# Designing a minibinder for YxaF

The target is the putative HTH-type transcriptional regulator YxaF.

Target sequence: MSTRERILMAATHLFQLKGYHATGLNEILRKSNAPKGSLYYYFPNGKEQLALESIELTKVFVEGLIREKLSRIDDPAEAIKSAIQEMAENLDTDESEKISLKSTKKVSVNLVALETFSSNENLRKACESAFDAWQNIYAEKLIQGGFSRQKAEKLSMVIQSMVEGAIVMSLTKKSDSPFLEVAEAIPSILTRR

Starting binder sequence: MDEQDKRILKKLAGKDPDEAQLFVMYLLYKKLKEAGGPDNISPEKQMKILDELRKEVKEVLGE

Co-folded model of the target and the binder:
């Protein structure tokens, strides 16, 4: 990996584990094994630039995972329920799906969003863009399954909110039960009316 | 994925699954950027790139 790549990956990992404010530039350099001074050479806008690029990387990756999981089942309620069940760590699958499930669980932008929504407009907007992209994938699936656009948009917001809440509660409780409870609720929440 | 990326992935997967996950995440981002960026490619093409990467990861990790 190039020096730029090592720095970006180290920053992404640390922002996911510790958040934006608790992560220092020297810590990123040590973790990336990058030369002193190289960070500002590759990232002239420093920590904010690293966070913006980290959020974009996360947005694109999670977007792809959600689309792939939802593509497996035609019925929207069953597809969304199944996707949320797979976010639970106890769904043991092949190595590539294990990596995907860990990624979804650990790579949300909610920690950065909560830290920065009132203090950094660029990071707030980047996190909003990520949530909107993920939410829209649920809406697209519902529309394809016969929901009106208006209903699909409302339900996709509920679904995205429940998934983000399940991430926080699952990490805090050290338990997959929040994901399993959300998944079980999906069929009763999703009505075409 | 080139041969160096395959070696890196094998090494990380044996040592630290979280670092292996981040490397796969980075590889997807890099592939999408090389294809014109996620905003400039269709969702169908994005899915194809992801599926090809998933198959390569599975092959490298011996599954």
């Amino acid at each position: 990996m190039s020096t730029r790549e090592r720095i970006l990956m180290a920053a992404t990992h640390l922002f996911q584990l510790k958040g934006y404010h608790a992560t220092g530039l020297n810590e990123i350099l040590r973790k990336s094994n990058a030369p002193k001074g190289s960070l500002y050479y590759y990232f002239p806008n420093g920590k904010e630039q690293l966070a913006l690029e980290s959020i974009e990387l996360t947005k694109v990756f999670v977007e792809g995972l959600i689309r792939e999981k939802l593509s497996r089942i035609d019925d929207p309620a069953e597809a969304i329920k199944s996707a949320i069940q797979e976010m639970a760590e106890n769904l043991d699958t092949d190595e590539s799906e294990k990596i995907s499930l860990k990624s979804t669980k650990k790579v949300s932008v909610n920690l950065v969003a909560l830290e920065t929504f009132s203090s950094n407009e660029n990071l707030r907007k980047a996190c909003e863009s990520a949530f909107d992209a993920w939410q829209n994938i649920y809406a697209e699936k519902l529309i394809q399954g016969g929901f009106s656009r208006q209903k699909a948009e409302k339900l996709s917001m509920v679904i995205q909110s429940m998934v983000e809440g399940a991430i926080v509660m699952s990490l805090t409780k050290k338990s997959d039960s929040p994901f399993l409870e959300v998944a079980e609720a999906i069929p009763s929440i999703l009505t075409r009316r | 994925m080139d041969e160096q990326d395959k070696r890196i992935l094998k090494k990380l997967a044996g040592k630290d699954p979280d670092e292996a996950q981040l490397f796969v995440m980075y590889l997807l981002y890099k592939k999408l950027k090389e294809a014109g960026g996620p905003d400039n490619i269709s969702p169908e093409k994005q899915m194809k790139i992801l599926d090809e990467l998933r198959k390569e990861v599975k092959e490298v990790l011996g599954e």

Nothing here is measured: every structure and every effect on binding is a computed prediction.

## Helices 2 and 3 at the target surface

Problem: Should the combination of Glu19→Thr, Gln21→Ala, Met25→Ile and Tyr29→Glu in the binder be avoided?

Solution: Yes, predicted binding drops sharply. The starting binder remains the reference, the best design so far and the one each new design is built from and compared with.

All four positions lie on helix 2. In the reference, Glu19 forms a hydrogen bond with target His13 and a salt bridge with target Lys31, while Gln21 hydrogen-bonds to target Ser103. Met25 nestles among target Leu57, Thr58, Phe61 and Val107, and Tyr29 rests on the same leucine. The variant cannot be placed reliably, so its contacts are unknown. Shortening polar side chains and putting a charge beside a hydrophobic patch could both hurt, but no single replacement can be blamed.

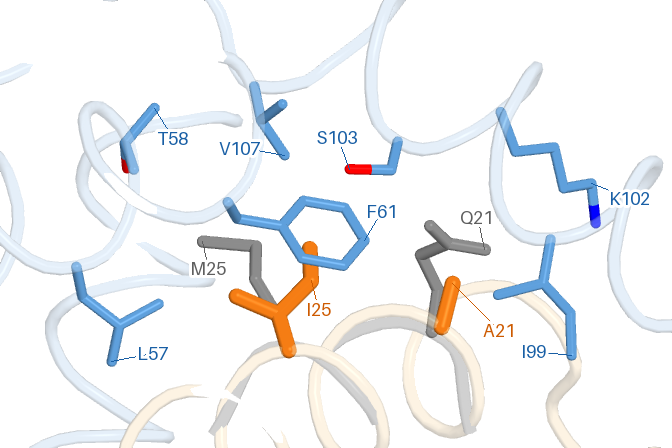
Met25→Ile and Gln21→Ala are laid onto the reference pose, with old side chains in gray, new ones in orange and target residues, including Leu57, Phe61, Ile99 and Ser103, in blue. These views use one predicted model apiece and draw its polar contacts as dashes; the text counts only contacts that most of the models share.

Problem: After Arg54→Phe, does the binder hold the target more or less avidly?

Solution: More avidly, the prediction suggests, and this design becomes the reference. On helix 3, Arg54 forms salt bridges with target Glu68 and Glu97 but also sits near the positive target Arg72. Phe54 instead lies against target Phe61, Gly64 and Leu65. The binder shifts, bringing its Gln21 and Val24 onto target Phe61 and taking its Phe23 off target Met1 and Met9. Covering this hydrophobic patch is probably worth more than the lost salt bridges.

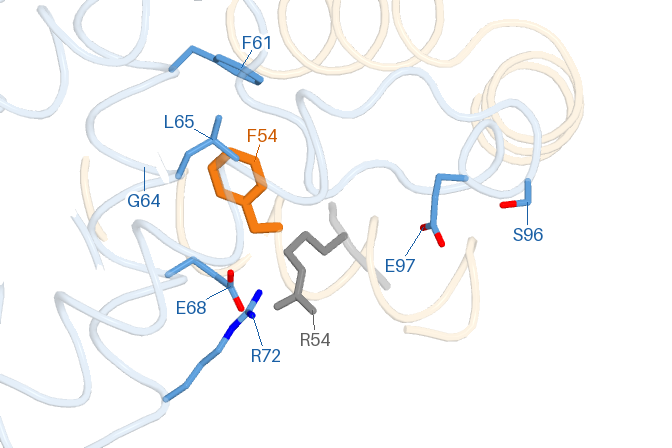
Arg54→Phe is shown with target Phe61, Gly64, Leu65, Glu68, Arg72 and Glu97.

Problem: Is the binder's Pro17→Ala replacement a gain or a loss for binding?

Solution: Seemingly neither; the prediction is a wash, and Pro17 stays. Both side chains only graze target Ile99 and Ser100 from helix 2, which may be why the choice matters little. A salt bridge appears between binder Lys33 and target Glu5, with no evident benefit.

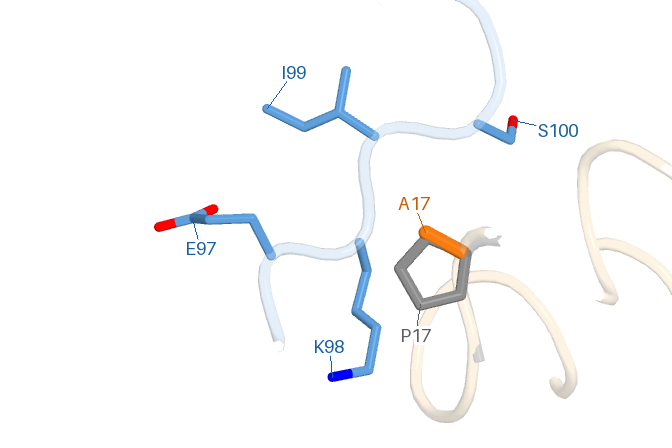
Pro17→Ala is shown with target Glu97, Lys98, Ile99 and Ser100.

## Helix 1 and the middle of helix 2

Problem: Should I expect Gln4→Lys in the binder to boost binding?

Solution: No, expect essentially no change, and the reference keeps Gln4. Neither residue makes a lasting contact with the target from this spot on helix 1, so the added charge has no obvious partner.

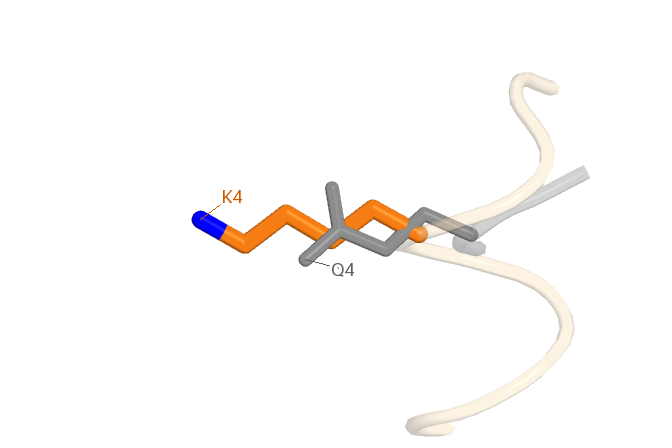
Gln4→Lys is shown with no target residue near enough to draw.

Problem: Should the binder combination Pro17→Ala, Tyr26→Leu, Tyr29→Lys and Glu63→Gln be avoided?

Solution: Not necessarily; it is predicted to be neutral, though it is not carried forward. Binder Tyr26 touches target Met1, Glu5 and Met9, whereas Leu26 meets the more hydrophobic set of Leu8, Met9 and Leu57. Binder Lys29 keeps the tyrosine's contact with target Leu57 but loses those with Glu5 and Leu8, along with a hydrogen bond to Arg4.

Binder Ala17 just brushes target Lys98, the terminal Gln63 reaches target Ser96, and the pose shifts. Gains and losses may be cancelling, but this design cannot separate them.

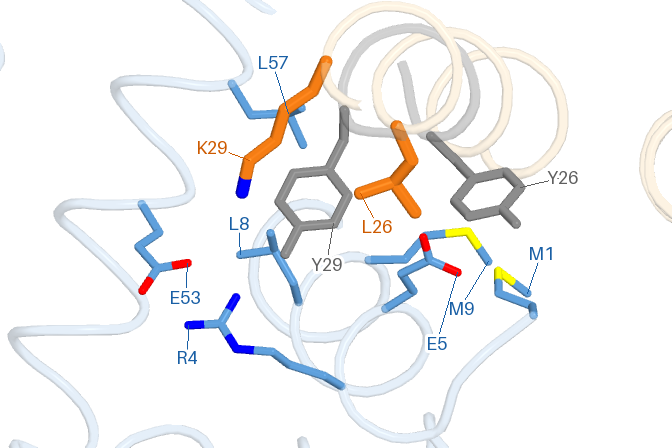
Tyr26→Leu and Tyr29→Lys are shown with target Met1, Arg4, Glu5, Leu8, Met9 and Leu57.

Problem: After Tyr26→Lys, does the binder grip the target more or less avidly?

Solution: Less avidly, according to the prediction, so the reference stands. Lys26 still reaches target Met1 and Met9 but loses the tyrosine's contact with target Glu5, and no salt bridge forms despite their opposite charges. Binder Met25 also comes off target Thr58. A likely cost is an unpaired charge beside nonpolar methionines.

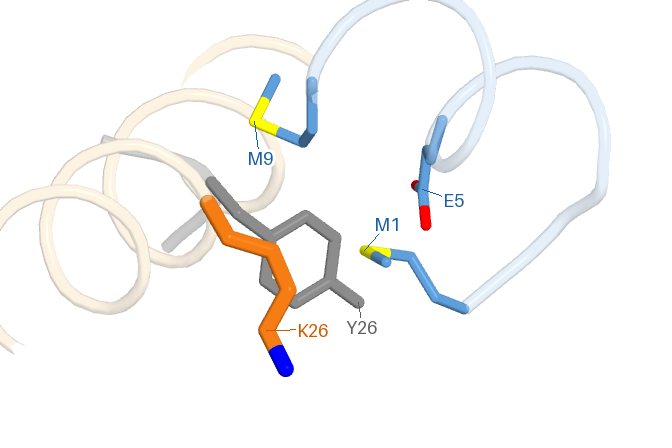
Tyr26→Lys is shown with target Met1, Glu5 and Met9.

Problem: Would you call the binder's Tyr26→Leu, on its own, a gain or a loss?

Solution: A predicted gain, and this design becomes the reference. Of the tyrosine's partners, Leu26 keeps only target Glu5, but the binder settles differently. Its Ile8 meets target Met1, its Asp18 forms a salt bridge with target Lys106, and its Ala20 touches target Ile99. Some contacts go, including the hydrogen bond from binder Tyr29 to target Arg4.

A smaller nonpolar side chain may allow a better overall fit. The result also suggests that the accompanying replacements offset this benefit in the earlier combination.

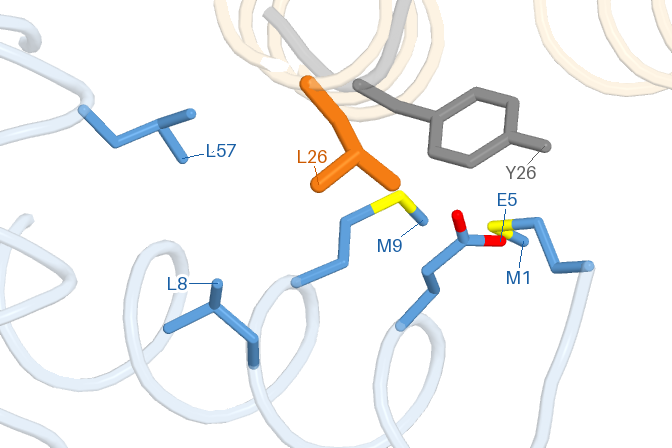
Tyr26→Leu is shown with target Met1, Glu5, Leu8, Met9 and Leu57.

## Around target Phe61 and Gly64

Problem: Should I expect the binder's Leu50→Asn to strengthen binding?

Solution: No, expect a decline; Leu50 stays. From helix 3, leucine lies across target Gly64 and Glu68, while asparagine reaches only Gly64. Binder Gln21 also loses its hydrogen bond to the backbone of target Ser100. Glycine leaves a shallow hollow on a helix, and a polar amide probably fills it less well than leucine does.

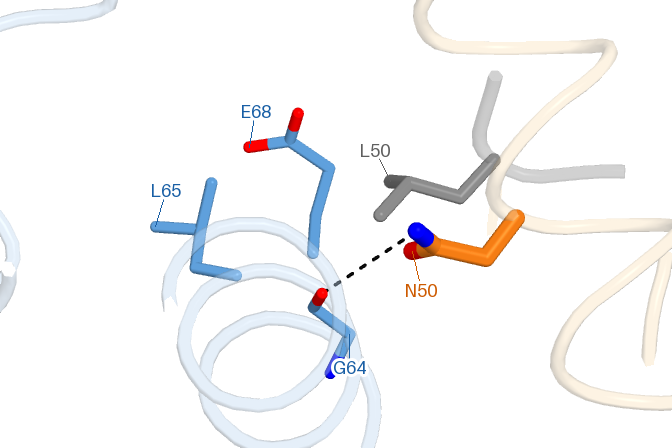
Leu50→Asn is shown with target Gly64, Leu65 and Glu68.

Problem: Should Leu28→Phe in the binder be avoided?

Solution: No, it boosts predicted binding and joins the reference. On helix 2, Leu28 touches only target Phe61, whereas Phe28 spans both Val60 and Phe61. The larger ring plausibly covers more of this hydrophobic surface. Binder Leu50 also trades target Glu68 for Phe61 and Leu65, and binder Glu19 gains a hydrogen bond to target His13.

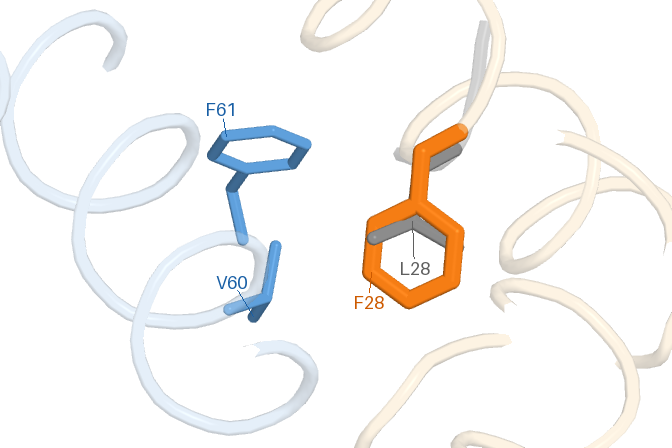
Leu28→Phe is shown with target Val60 and Phe61.

Problem: With Leu50→Tyr, does the binder bind more or less avidly?

Solution: Apparently neither; modelled binding looks unchanged, so Leu50 remains. Tyrosine keeps the contacts with target Gly64 and Leu65 and exchanges Phe61 for Glu68, while the hydrogen bond from binder Glu19 to target His13 disappears. Taken with the asparagine result, this suggests that position 50 needs nonpolar bulk but tolerates different shapes.

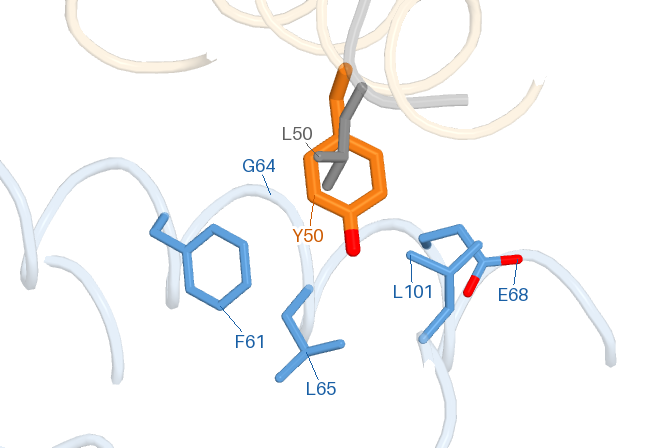
Leu50→Tyr is shown with target Phe61, Gly64, Leu65, Glu68 and Leu101.

## The target's first helix and the Arg67 edge

Problem: In your view, is the binder's Leu26→Arg a gain or a loss for binding?

Solution: A large predicted loss, and Leu26 is kept. Arginine gives up leucine's contact with target Glu5 and lies against Met1 and Met9, just as lysine does. The salt bridge from binder Lys30 to target Glu5 is lost too. Both positive residues fare badly here, which suggests that this methionine-lined spot prefers an uncharged side chain.

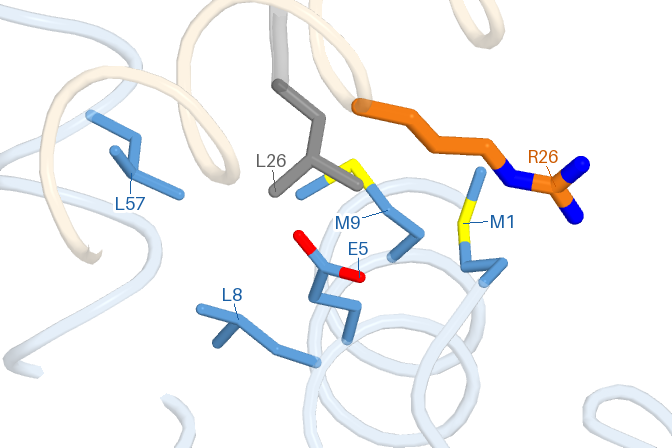
Leu26→Arg is shown with target Met1, Glu5, Leu8, Met9 and Leu57.

Problem: Should I expect a boost from the binder's Pro43→Glu?

Solution: No, expect about the same binding; the reference keeps Pro43. Both residues touch target Arg67 from helix 3, and glutamate adds a salt bridge to it. However, it also approaches the negative target Glu140, and binder Leu50 loses touch with target Phe61 and Leu65. These costs may cancel the new attraction.

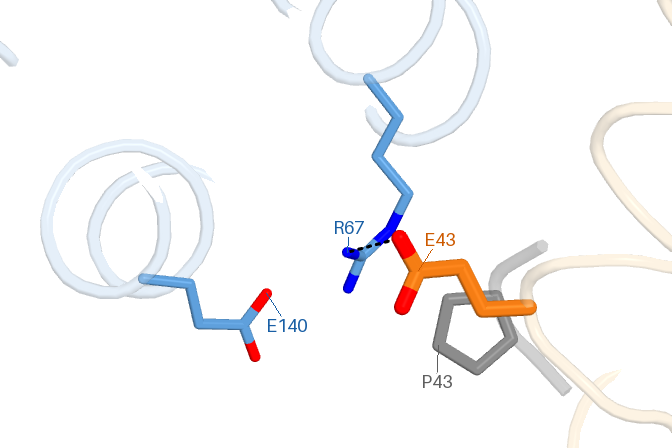
Pro43→Glu is shown with target Arg67 and Glu140.

Problem: Is Leu22→Ile a binder replacement to avoid?

Solution: No, computed binding improves, making this the new reference. On helix 2, Leu22 sits against target Met9, Thr12 and His13. Ile22 keeps these partners and adds Gln16. Elsewhere, binder Leu26 gains target Met9, while binder Met25 loses target Val107. Leucine and isoleucine are the same size, so the benefit probably comes from where the side chain branches.

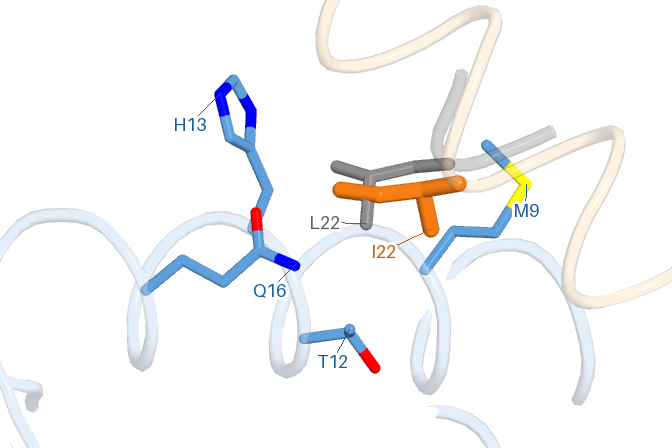
Leu22→Ile is shown with target Met9, Thr12, His13 and Gln16.

## Along helix 3

Problem: After Lys58→Gly, does the binder engage the target more or less avidly?

Solution: Neither, by the prediction, and Lys58 stays. Neither residue has a steady partner on the target. Binder Ala20 slips off target Ile99, and binder Val24 and Val57 leave target Leu101, yet these losses do not show in the outcome.

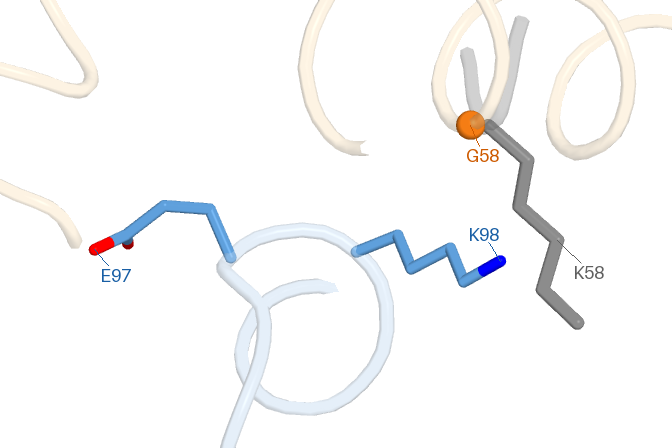
Lys58→Gly is shown with target Glu97 and Lys98.

Problem: Taken together, are the binder's Pro17→Ala, Lys31→Arg, Met47→Ile and Asp51→Arg a gain or a loss?

Solution: Seemingly a gain in predicted binding, and all four enter the reference. Binder Asp51 sits near the like charge of target Glu68, whereas Arg51 forms a salt bridge with it and a hydrogen bond with target Ser71. Binder Ile47 keeps methionine's contact with target Arg67 and swaps Ser71 for Glu68.

Binder Ala17 only skims target Lys98 and Ile99, and binder position 31 has no lasting contact before or after. Turning repulsion into attraction at position 51 is a plausible explanation, but no design tests that replacement alone.

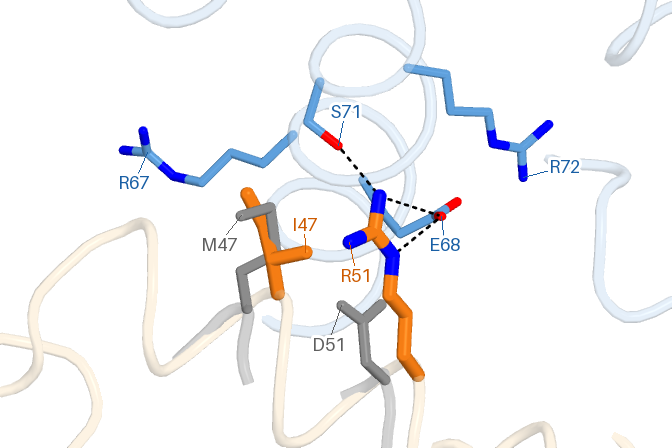
Met47→Ile and Asp51→Arg are shown with target Arg67, Glu68, Ser71 and Arg72.

## The whole interface

This last reference is the best design overall, with a confidently modelled interface and far better predicted binding than the start. It carries Pro17→Ala, Leu22→Ile, Tyr26→Leu, Leu28→Phe, Lys31→Arg, Met47→Ile, Asp51→Arg and Arg54→Phe.

Final binder sequence: MDEQDKRILKKLAGKDADEAQIFVMLLFYKRLKEAGGPDNISPEKQIKILRELFKEVKEVLGE

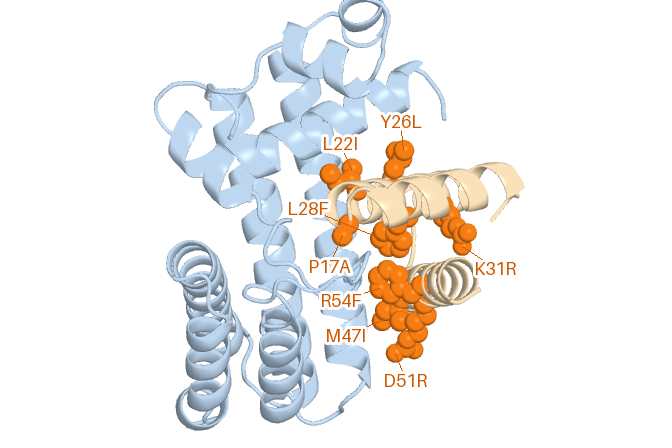
The final complex is shown with the target in pale blue, the binder in pale orange and side chains that differ from the start as orange spheres.

The predictions favor a binder that covers target Val60, Phe61, Gly64 and Leu65 with hydrophobic side chains: phenylalanines at binder positions 28 and 54, and leucine or tyrosine at 50. Binder Met25 and Tyr29 extend this cover over target Leu57. Against the target's first helix, they favor branched nonpolar residues, with isoleucine at binder position 22 and leucine at 26.

Complementary polar groups surround this core in the model. Binder Asp18, Glu19, Lys30 and Arg51 pair with target Lys106, Lys31, Glu5 and Glu68, respectively, and binder Gln21 hydrogen-bonds to the backbone of a target loop, although none of these is tested alone.

The predictions argue against lysine or arginine at binder position 26, asparagine at 50, and the combined replacements tried at 19, 21, 25 and 29. The single replacements tried at binder positions 4, 17, 43 and 58 make little predicted difference.